# Minibinder substitutions against an anti-sigma factor antagonist

The target is an anti-sigma factor antagonist from Streptosporangiales.

Target sequence: MPSLTLAHQHLSGVTVVAVTGEMDATNRADLEAYLKEARAAPAERLVFDLSGVPFMDSSGLHVLLKCATDCLKAGGVVHLAGVQPLPARLFEITGVVAHLPVHERVEDAIAAALDSSERSS

Starting binder sequence: SLEREEEIVEEFREELKKIEEIGKKTGEIEEAIDKLIDQAYLYLRQVINKEDREKVLEIAEEVYDILKQ

Folding the sequences together gives this model.
Amino acid sequence: MPSLTLAHQHLSGVTVVAVTGEMDATNRADLEAYLKEARAAPAERLVFDLSGVPFMDSSGLHVLLKCATDCLKAGGVVHLAGVQPLPARLFEITGVVAHLPVHERVEDAIAAALDSSERSS
Amino acid sequence: SLEREEEIVEEFREELKKIEEIGKKTGEIEEAIDKLIDQAYLYLRQVINKEDREKVLEIAEEVYDILKQ
């Protein structure tokens, strides 16, 4: 089996991308290609479910951050969910995702994505 | 074992000192941070004890802070 499994779904105007496995240089191309297909628009409500990711090297991290940054720059919102303890500590130490909201549960991230800057419908 | 994990933590410290010195000398801070992240994950896979994992993370934080100075 590949070390990386990817899924997404569209829920009430939120795109949820679920990642399972290690995110590293060996599979960054698969992750990049999947994100390109899973994203519907440059500006959207995007939730990354990282509950299945025990490890993430700099290559995997850069793919995630590029996707998130592009979404934010286009006027979208990005939330992370289920970050495991070790990735969470490295995120905290390096500050690389300090400006992205992190939630314990995917459901909380979805609710927050709906509430953030797009409540004016 | 605890003794083996202490050796792994000290090896990590030595590797991160190398990363710090090169990053400060060359000014290539983003590359140094990438290497720091990669080494932290490599060593964290080898350390099971929660206290020793915390030591690895503390070493990573110390070096990161120096690199960002």

All structures and binding outcomes here are computed predictions, not measurements.

1. Glu61→Phe replaces an acid on the binder's third helix that rests against target Ile93. Compared with the starting design, the mutant is predicted to impair binding severely. No reliable complex emerges, so there are no new contacts to inspect. Despite its hydrophobic neighbor, the position may need a flexible, charged side chain.

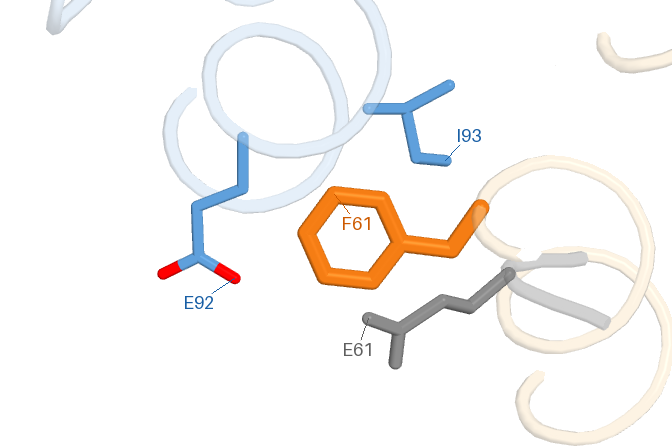
Glu61→Phe beside target Glu92 and Ile93, with the old side chain in gray, the new one in orange and target residues in blue. These views use one predicted model apiece and draw its polar contacts as dashes; the text follows the consensus of the predictions, so the two can differ.

2. Asp34→Phe alters a second-helix residue that touches target Ser58 and His62 and hydrogen-bonds to the histidine. Predicted binding diminishes sharply. The binder cannot be placed with confidence, plausibly because phenylalanine adds bulk and cannot supply that hydrogen bond.

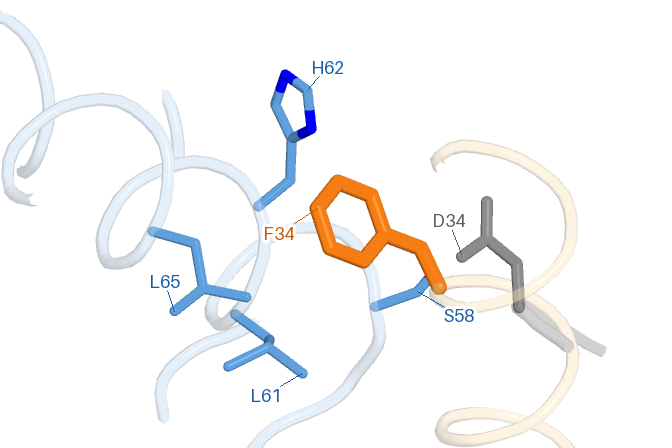
Asp34→Phe with target Ser58, Leu61, His62 and Leu65.

3. Asp38→Tyr changes a second-helix acid that hydrogen-bonds to both the backbone and side chain of target Ser58, while lying near the like charge of target Asp57. The substitution is predicted to impair binding greatly. The binder's placement becomes uncertain, which suggests that the hydrogen bonds are worth more than any relief from charge repulsion.

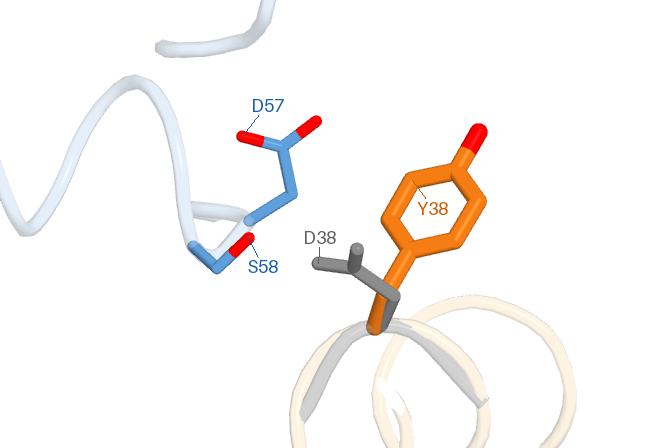
Asp38→Tyr, overlaid on the earlier design's pose, with target Asp57 and Ser58.

4. Glu58→Asp shortens a third-helix acid that has no consistent contact with the target. This mutant is predicted to improve binding and becomes the running best. Binder Asp58 forms a salt bridge with target Arg89. Elsewhere, binder Ile37 gains contact with target Ser58 and Leu90, binder Tyr41 gains a hydrogen bond to target Asp24, and binder Leu57 loses touch with target Leu90. The new charge pair probably helps, perhaps together with these adjustments.

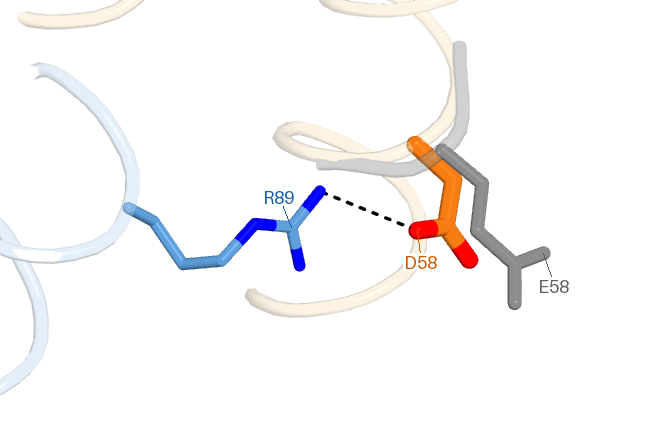
Glu58→Asp beside target Arg89.

5. Leu57→Val puts a smaller hydrophobic residue where the binder's third helix leans on target Arg89. A large loss of binding is predicted. Valine still touches Arg89, so the contacts alone do not explain the result. Its shorter reach or its weaker tendency to form a helix could be responsible.

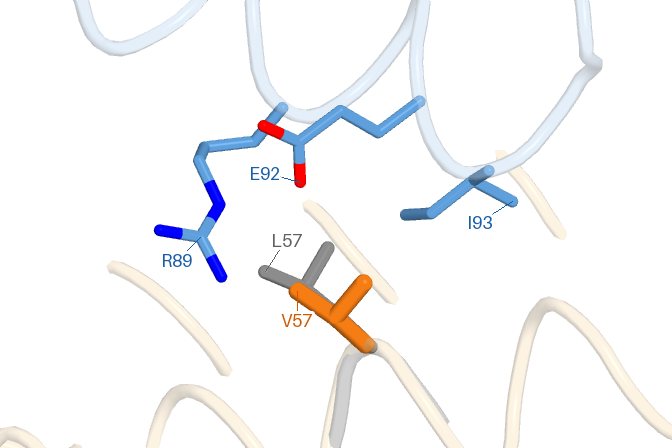
Leu57→Val with target Arg89, Glu92 and Ile93, the earlier binder overlaid on the mutant's pose.

6. Arg53→Ile exchanges a long, charged third-helix residue, which lies against target Leu86, for a branched hydrophobic one. The exchange is predicted to diminish binding heavily, and it leaves no dependable model of the complex. Isoleucine might seem a natural partner for leucine, but the position may need a polar end that can face water.

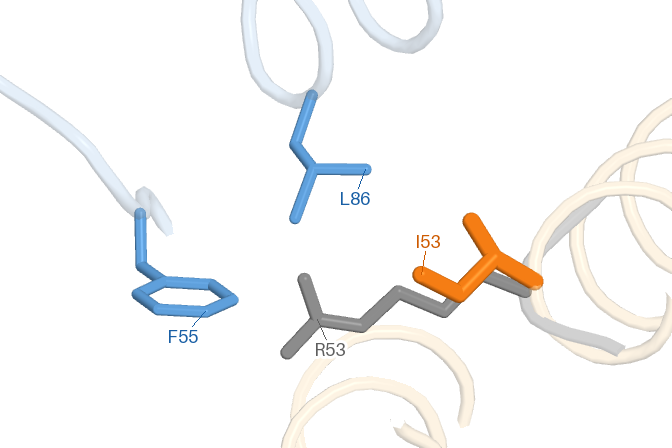
Arg53→Ile, overlaid on the earlier design's pose, with target Phe55 and Leu86.

7. Arg45→Val replaces a second-helix residue that forms a salt bridge with target Glu22 and rests on target Phe55. Binding is predicted to be strongly impaired. No convincing bound arrangement appears, probably because valine has neither the charge to pair with Glu22 nor the length to lie along Phe55.

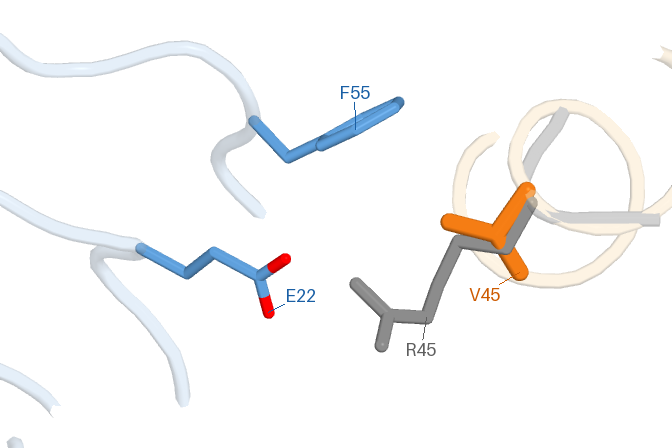
Arg45→Val, overlaid on the earlier design's pose, with target Glu22 and Phe55.

8. Arg53→Leu places leucine at the binder's contact with target Leu86. The prediction is a steep drop in binding, with no trustworthy placement of the binder. Leucine suits helices well, so the problem it shares with isoleucine is more likely lost polarity than helix strain.

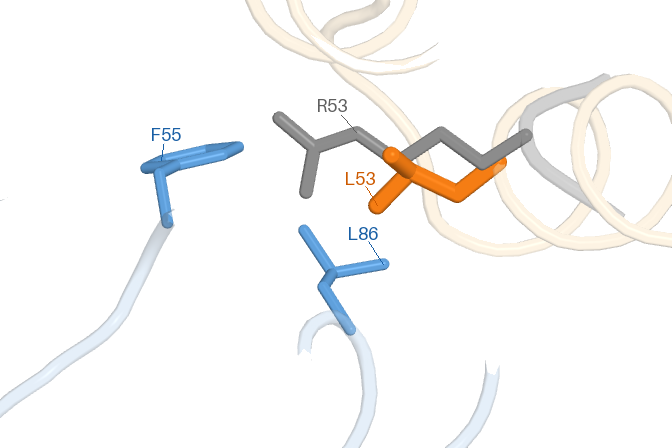
Arg53→Leu beside target Phe55 and Leu86.

9. Asp34→Ile swaps out the binder acid that touches target Ser58 and hydrogen-bonds to target His62. The mutant is predicted to diminish binding drastically, and the complex is left undefined. Aromatic and aliphatic replacements fare alike here, pointing to a need for a polar partner for His62.

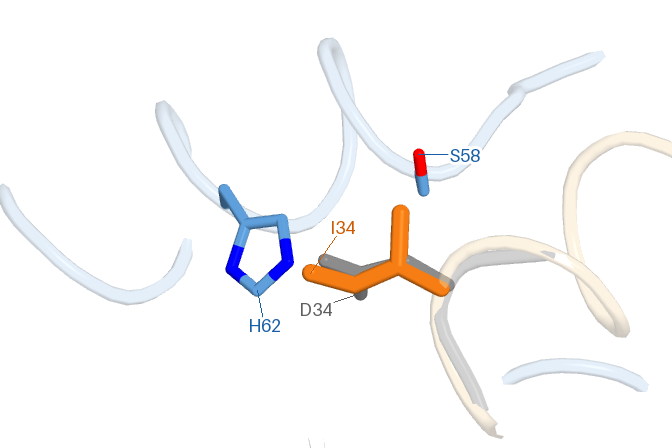
Asp34→Ile, overlaid on the earlier design's pose, with target Ser58 and His62.

10. Tyr41→Lys replaces a second-helix ring that lies across target Asp24, Phe55, Met56 and Asp57 and hydrogen-bonds to target Glu22 and Asp24. This is predicted to impair binding severely. The binder has no clear docking position. Although lysine complements the nearby acids in charge, it probably cannot reproduce tyrosine's broad surface and well-placed hydroxyl.

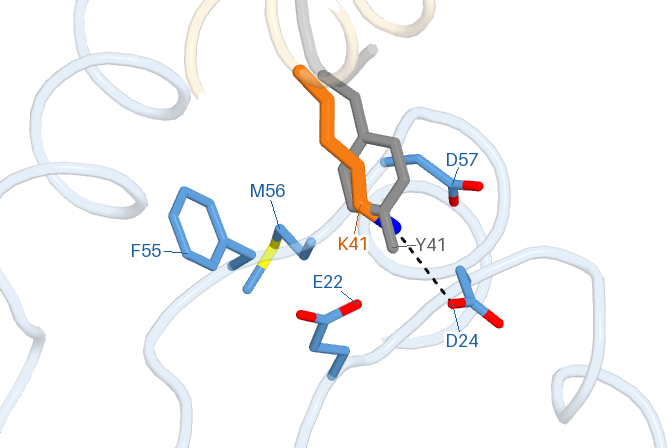
Tyr41→Lys with target Glu22, Asp24, Phe55, Met56 and Asp57.

11. Asp58→Trp puts a large aromatic residue in place of the binder acid paired with target Arg89. Predicted binding falls far below that of the running best. Tryptophan makes no lasting contact with the target, so the salt bridge appears to be given up for nothing in return.

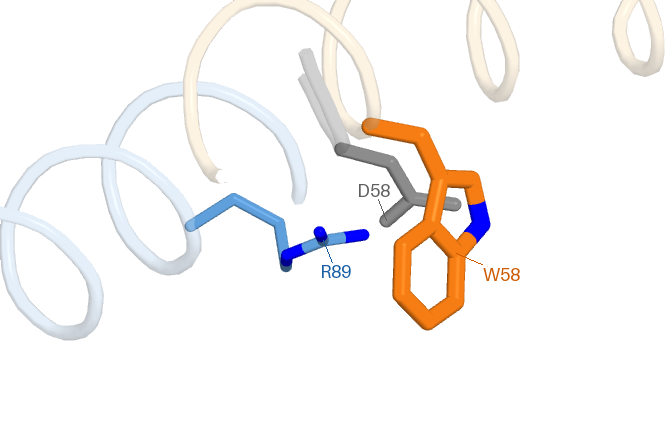
Asp58→Trp beside target Arg89.

12. Arg53→Gln sets a neutral amide where the binder meets target Leu86. The substitution is predicted to boost binding and is carried forward alongside Asp58. Glutamine keeps the Leu86 contact and adds no other, so the contacts offer no clear explanation. One possibility is that it stays polar, unlike isoleucine and leucine, while removing a positive charge from the helix that faces target Arg89.

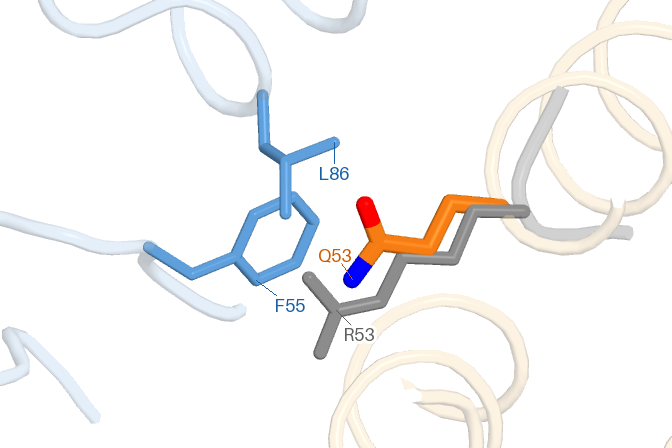
Arg53→Gln beside target Phe55 and Leu86.

13. Arg45→Lys exchanges one basic residue for another at the binder's salt bridge with target Glu22. Binding is predicted to improve, making this mutant the running best. Lysine retains the bridge and touches target Phe55, as arginine does in some earlier models, while binder Ile37 loses contact with target Thr94. Taken with the valine mutant, this suggests that a long, positive side chain matters, with lysine perhaps fitting more comfortably.

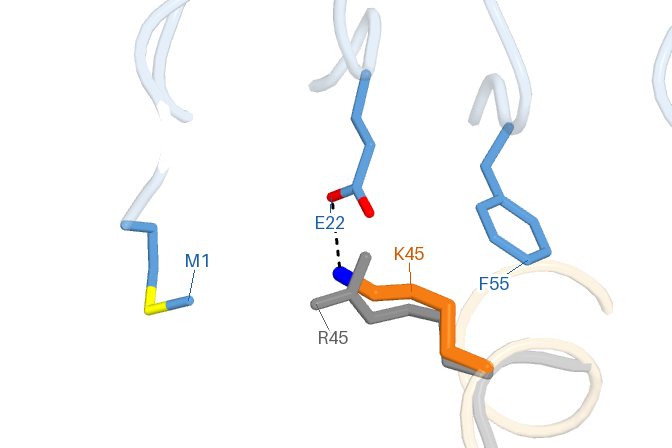
Arg45→Lys with target Met1, Glu22 and Phe55.

14. Leu16→Ala + Val47→Ile + Asp65→Lys alters the binder's first helix, a loop and the third helix, respectively. None of the old residues touches the target consistently. Together the substitutions are predicted to boost binding, and all three join the running best. The new residues make no steady target contact either. The benefit may come through the binder's fold or overall charge, and it cannot be assigned to any one substitution.

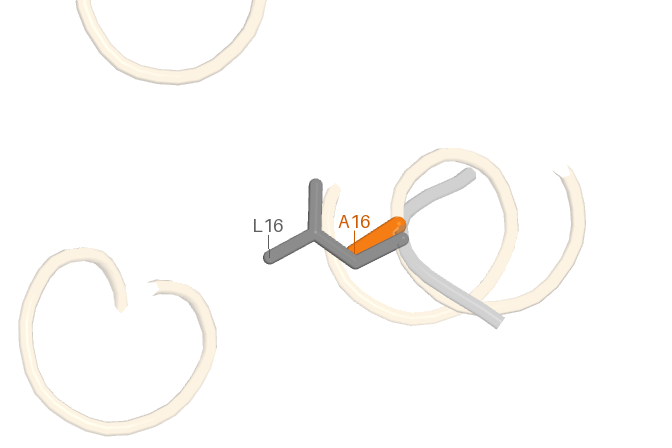
Leu16→Ala, with no target residue near enough to be drawn.

15. Leu57→Phe + Asp58→Glu + Glu61→Lys changes the binder's third helix. In the running best, both acids form salt bridges with target Arg89, binder Leu57 touches target Arg89 and Ile93, and binder Glu61 also touches Ile93. The combination is predicted to impair binding greatly. Phe57 keeps leucine's contacts and adds target Leu86, and Glu58 holds its salt bridge, but Lys61 retains only the Ile93 contact. Reversing a charge beside Arg89 is a plausible cause, though this mutant does not isolate it.

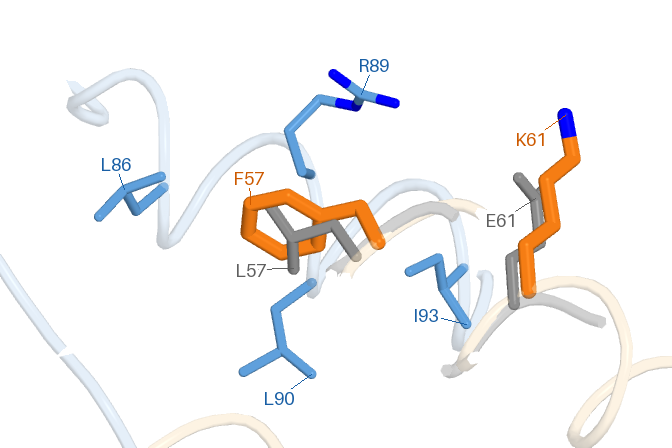
Leu57→Phe + Glu61→Lys with target Leu86, Arg89, Leu90 and Ile93.

16. Asp34→Gln + Ile37→Glu + Asp38→Glu changes the binder's second helix. The aspartates hydrogen-bond to target His62 and Ser58, respectively, and the isoleucine sits against target Asp57, Ser58 and Leu90. Binding is predicted to diminish sharply. The binder docks differently, with Gln34 and Glu38 lacking steady contacts and Glu37 lying against target Ile93, Thr94 and Gly95. Longer polar side chains and a charge at a hydrophobic contact may jointly disfavor the original fit.

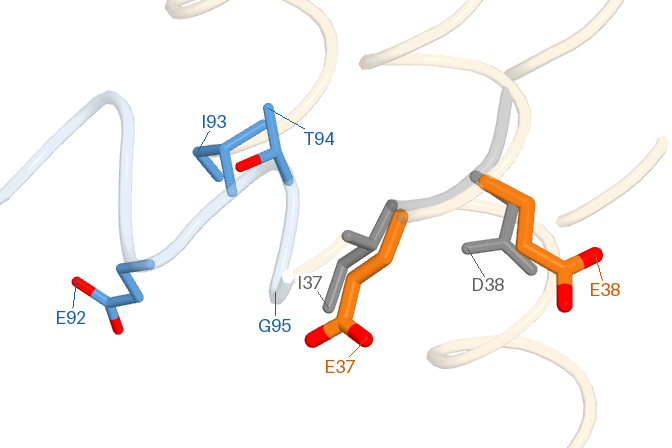
Ile37→Glu + Asp38→Glu with target Glu92, Ile93, Thr94 and Gly95, the earlier binder overlaid on the mutant's pose.

17. Asp38→Ser + Tyr41→His + Glu54→Gln spans the binder's second and third helices. The aspartate hydrogen-bonds to target Ser58, the tyrosine engages the target loops around Asp24 and Phe55, and the glutamate pairs with target Arg89. The mutant is predicted to impair binding heavily and yields no reliable complex. All three replacements remain polar, but shorter reach, a smaller ring and a lost charge pair could each contribute.

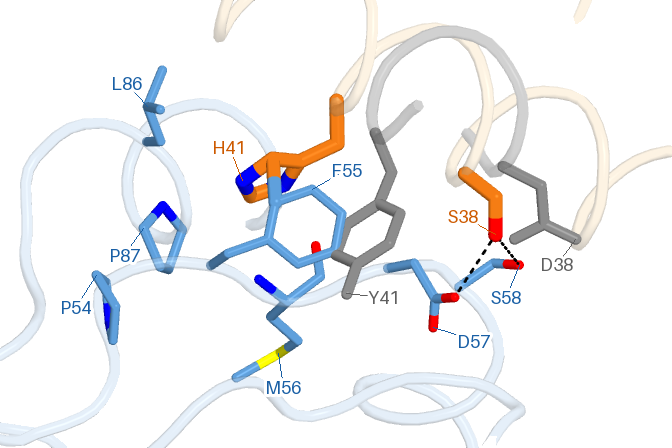
Asp38→Ser + Tyr41→His with target Pro54 through Ser58, Leu86 and Pro87.

18. Glu61→Trp replaces the binder acid that now both pairs with target Arg89 and touches target Ile93. Predicted binding is greatly diminished, and the binder's position is unresolved. As with phenylalanine here, a bulky ring seems a poor substitute for a slender side chain ending in a negative charge.

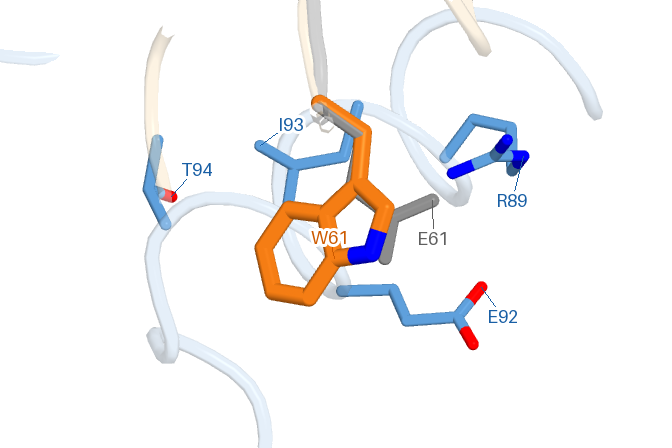
Glu61→Trp, overlaid on the earlier design's pose, with target Arg89, Glu92, Ile93 and Thr94.

19. Asp38→Pro + Lys45→Arg + Leu57→Asp changes three binder residues. The first hydrogen-bonds to target Ser58, the second contacts target Glu22 and Phe55, and the third rests on target Arg89 and Ile93. The set is predicted to impair binding severely, leaving no credible bound structure. Proline may distort the helix while removing hydrogen bonds, aspartate puts charge at a hydrophobic contact, and arginine undoes a favorable substitution. Their shares of the loss cannot be separated.

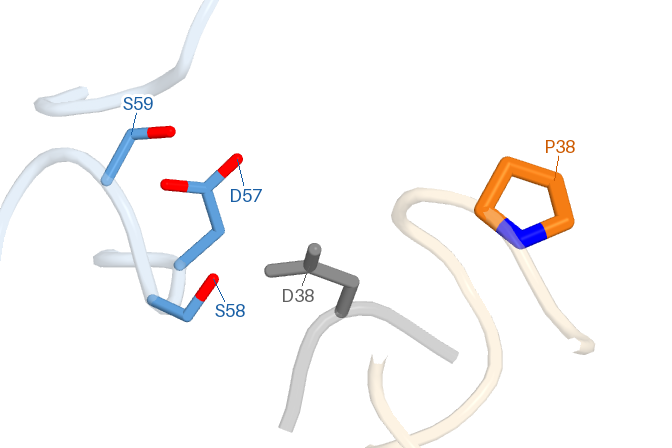
Asp38→Pro, overlaid on the earlier design's pose, with target Asp57, Ser58 and Ser59.

The best design overall is mutant 14, which is predicted to bind far better than the start. It carries Leu16→Ala + Arg45→Lys + Val47→Ile + Arg53→Gln + Glu58→Asp + Asp65→Lys.

Final binder sequence: SLEREEEIVEEFREEAKKIEEIGKKTGEIEEAIDKLIDQAYLYLKQIINKEDQEKVLDIAEEVYKILKQ

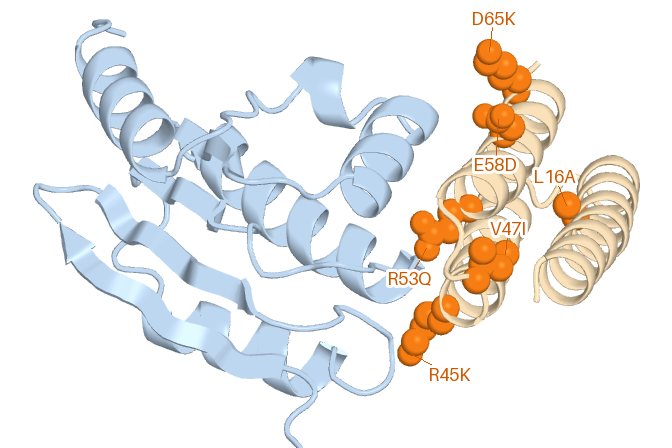
The whole final complex, with the target in pale blue, the binder in pale orange and side chains that differ from the start as orange spheres.

On the binder's second helix, the predictions favor short acids at positions 34 and 38 to hydrogen-bond with target His62 and Ser58. They favor tyrosine at 41 to cover target Phe55 through Asp57 and bond to target Glu22 and Asp24, and a long positive residue at 45, preferably lysine, to pair with Glu22. Binder Ile37 and Leu44 add hydrophobic contact with target Leu90 and Phe55, respectively, though neither is varied alone.

On the third helix, the favored pattern surrounds target Arg89 with binder Glu54, Asp58 and Glu61. It keeps leucine at 57 against target Arg89 and Ile93, and neutral, polar glutamine at 53 against target Leu86. Binder Tyr64, which is never varied, rests on target Ile93 and Thr94.

The predictions argue against aromatic or aliphatic replacements for the binder's polar residues at 34, 38, 45, 53, 58 and 61, even beside hydrophobic parts of the target. They also disfavor trading the ring at 41 for lysine or shrinking the leucine at 57 to valine.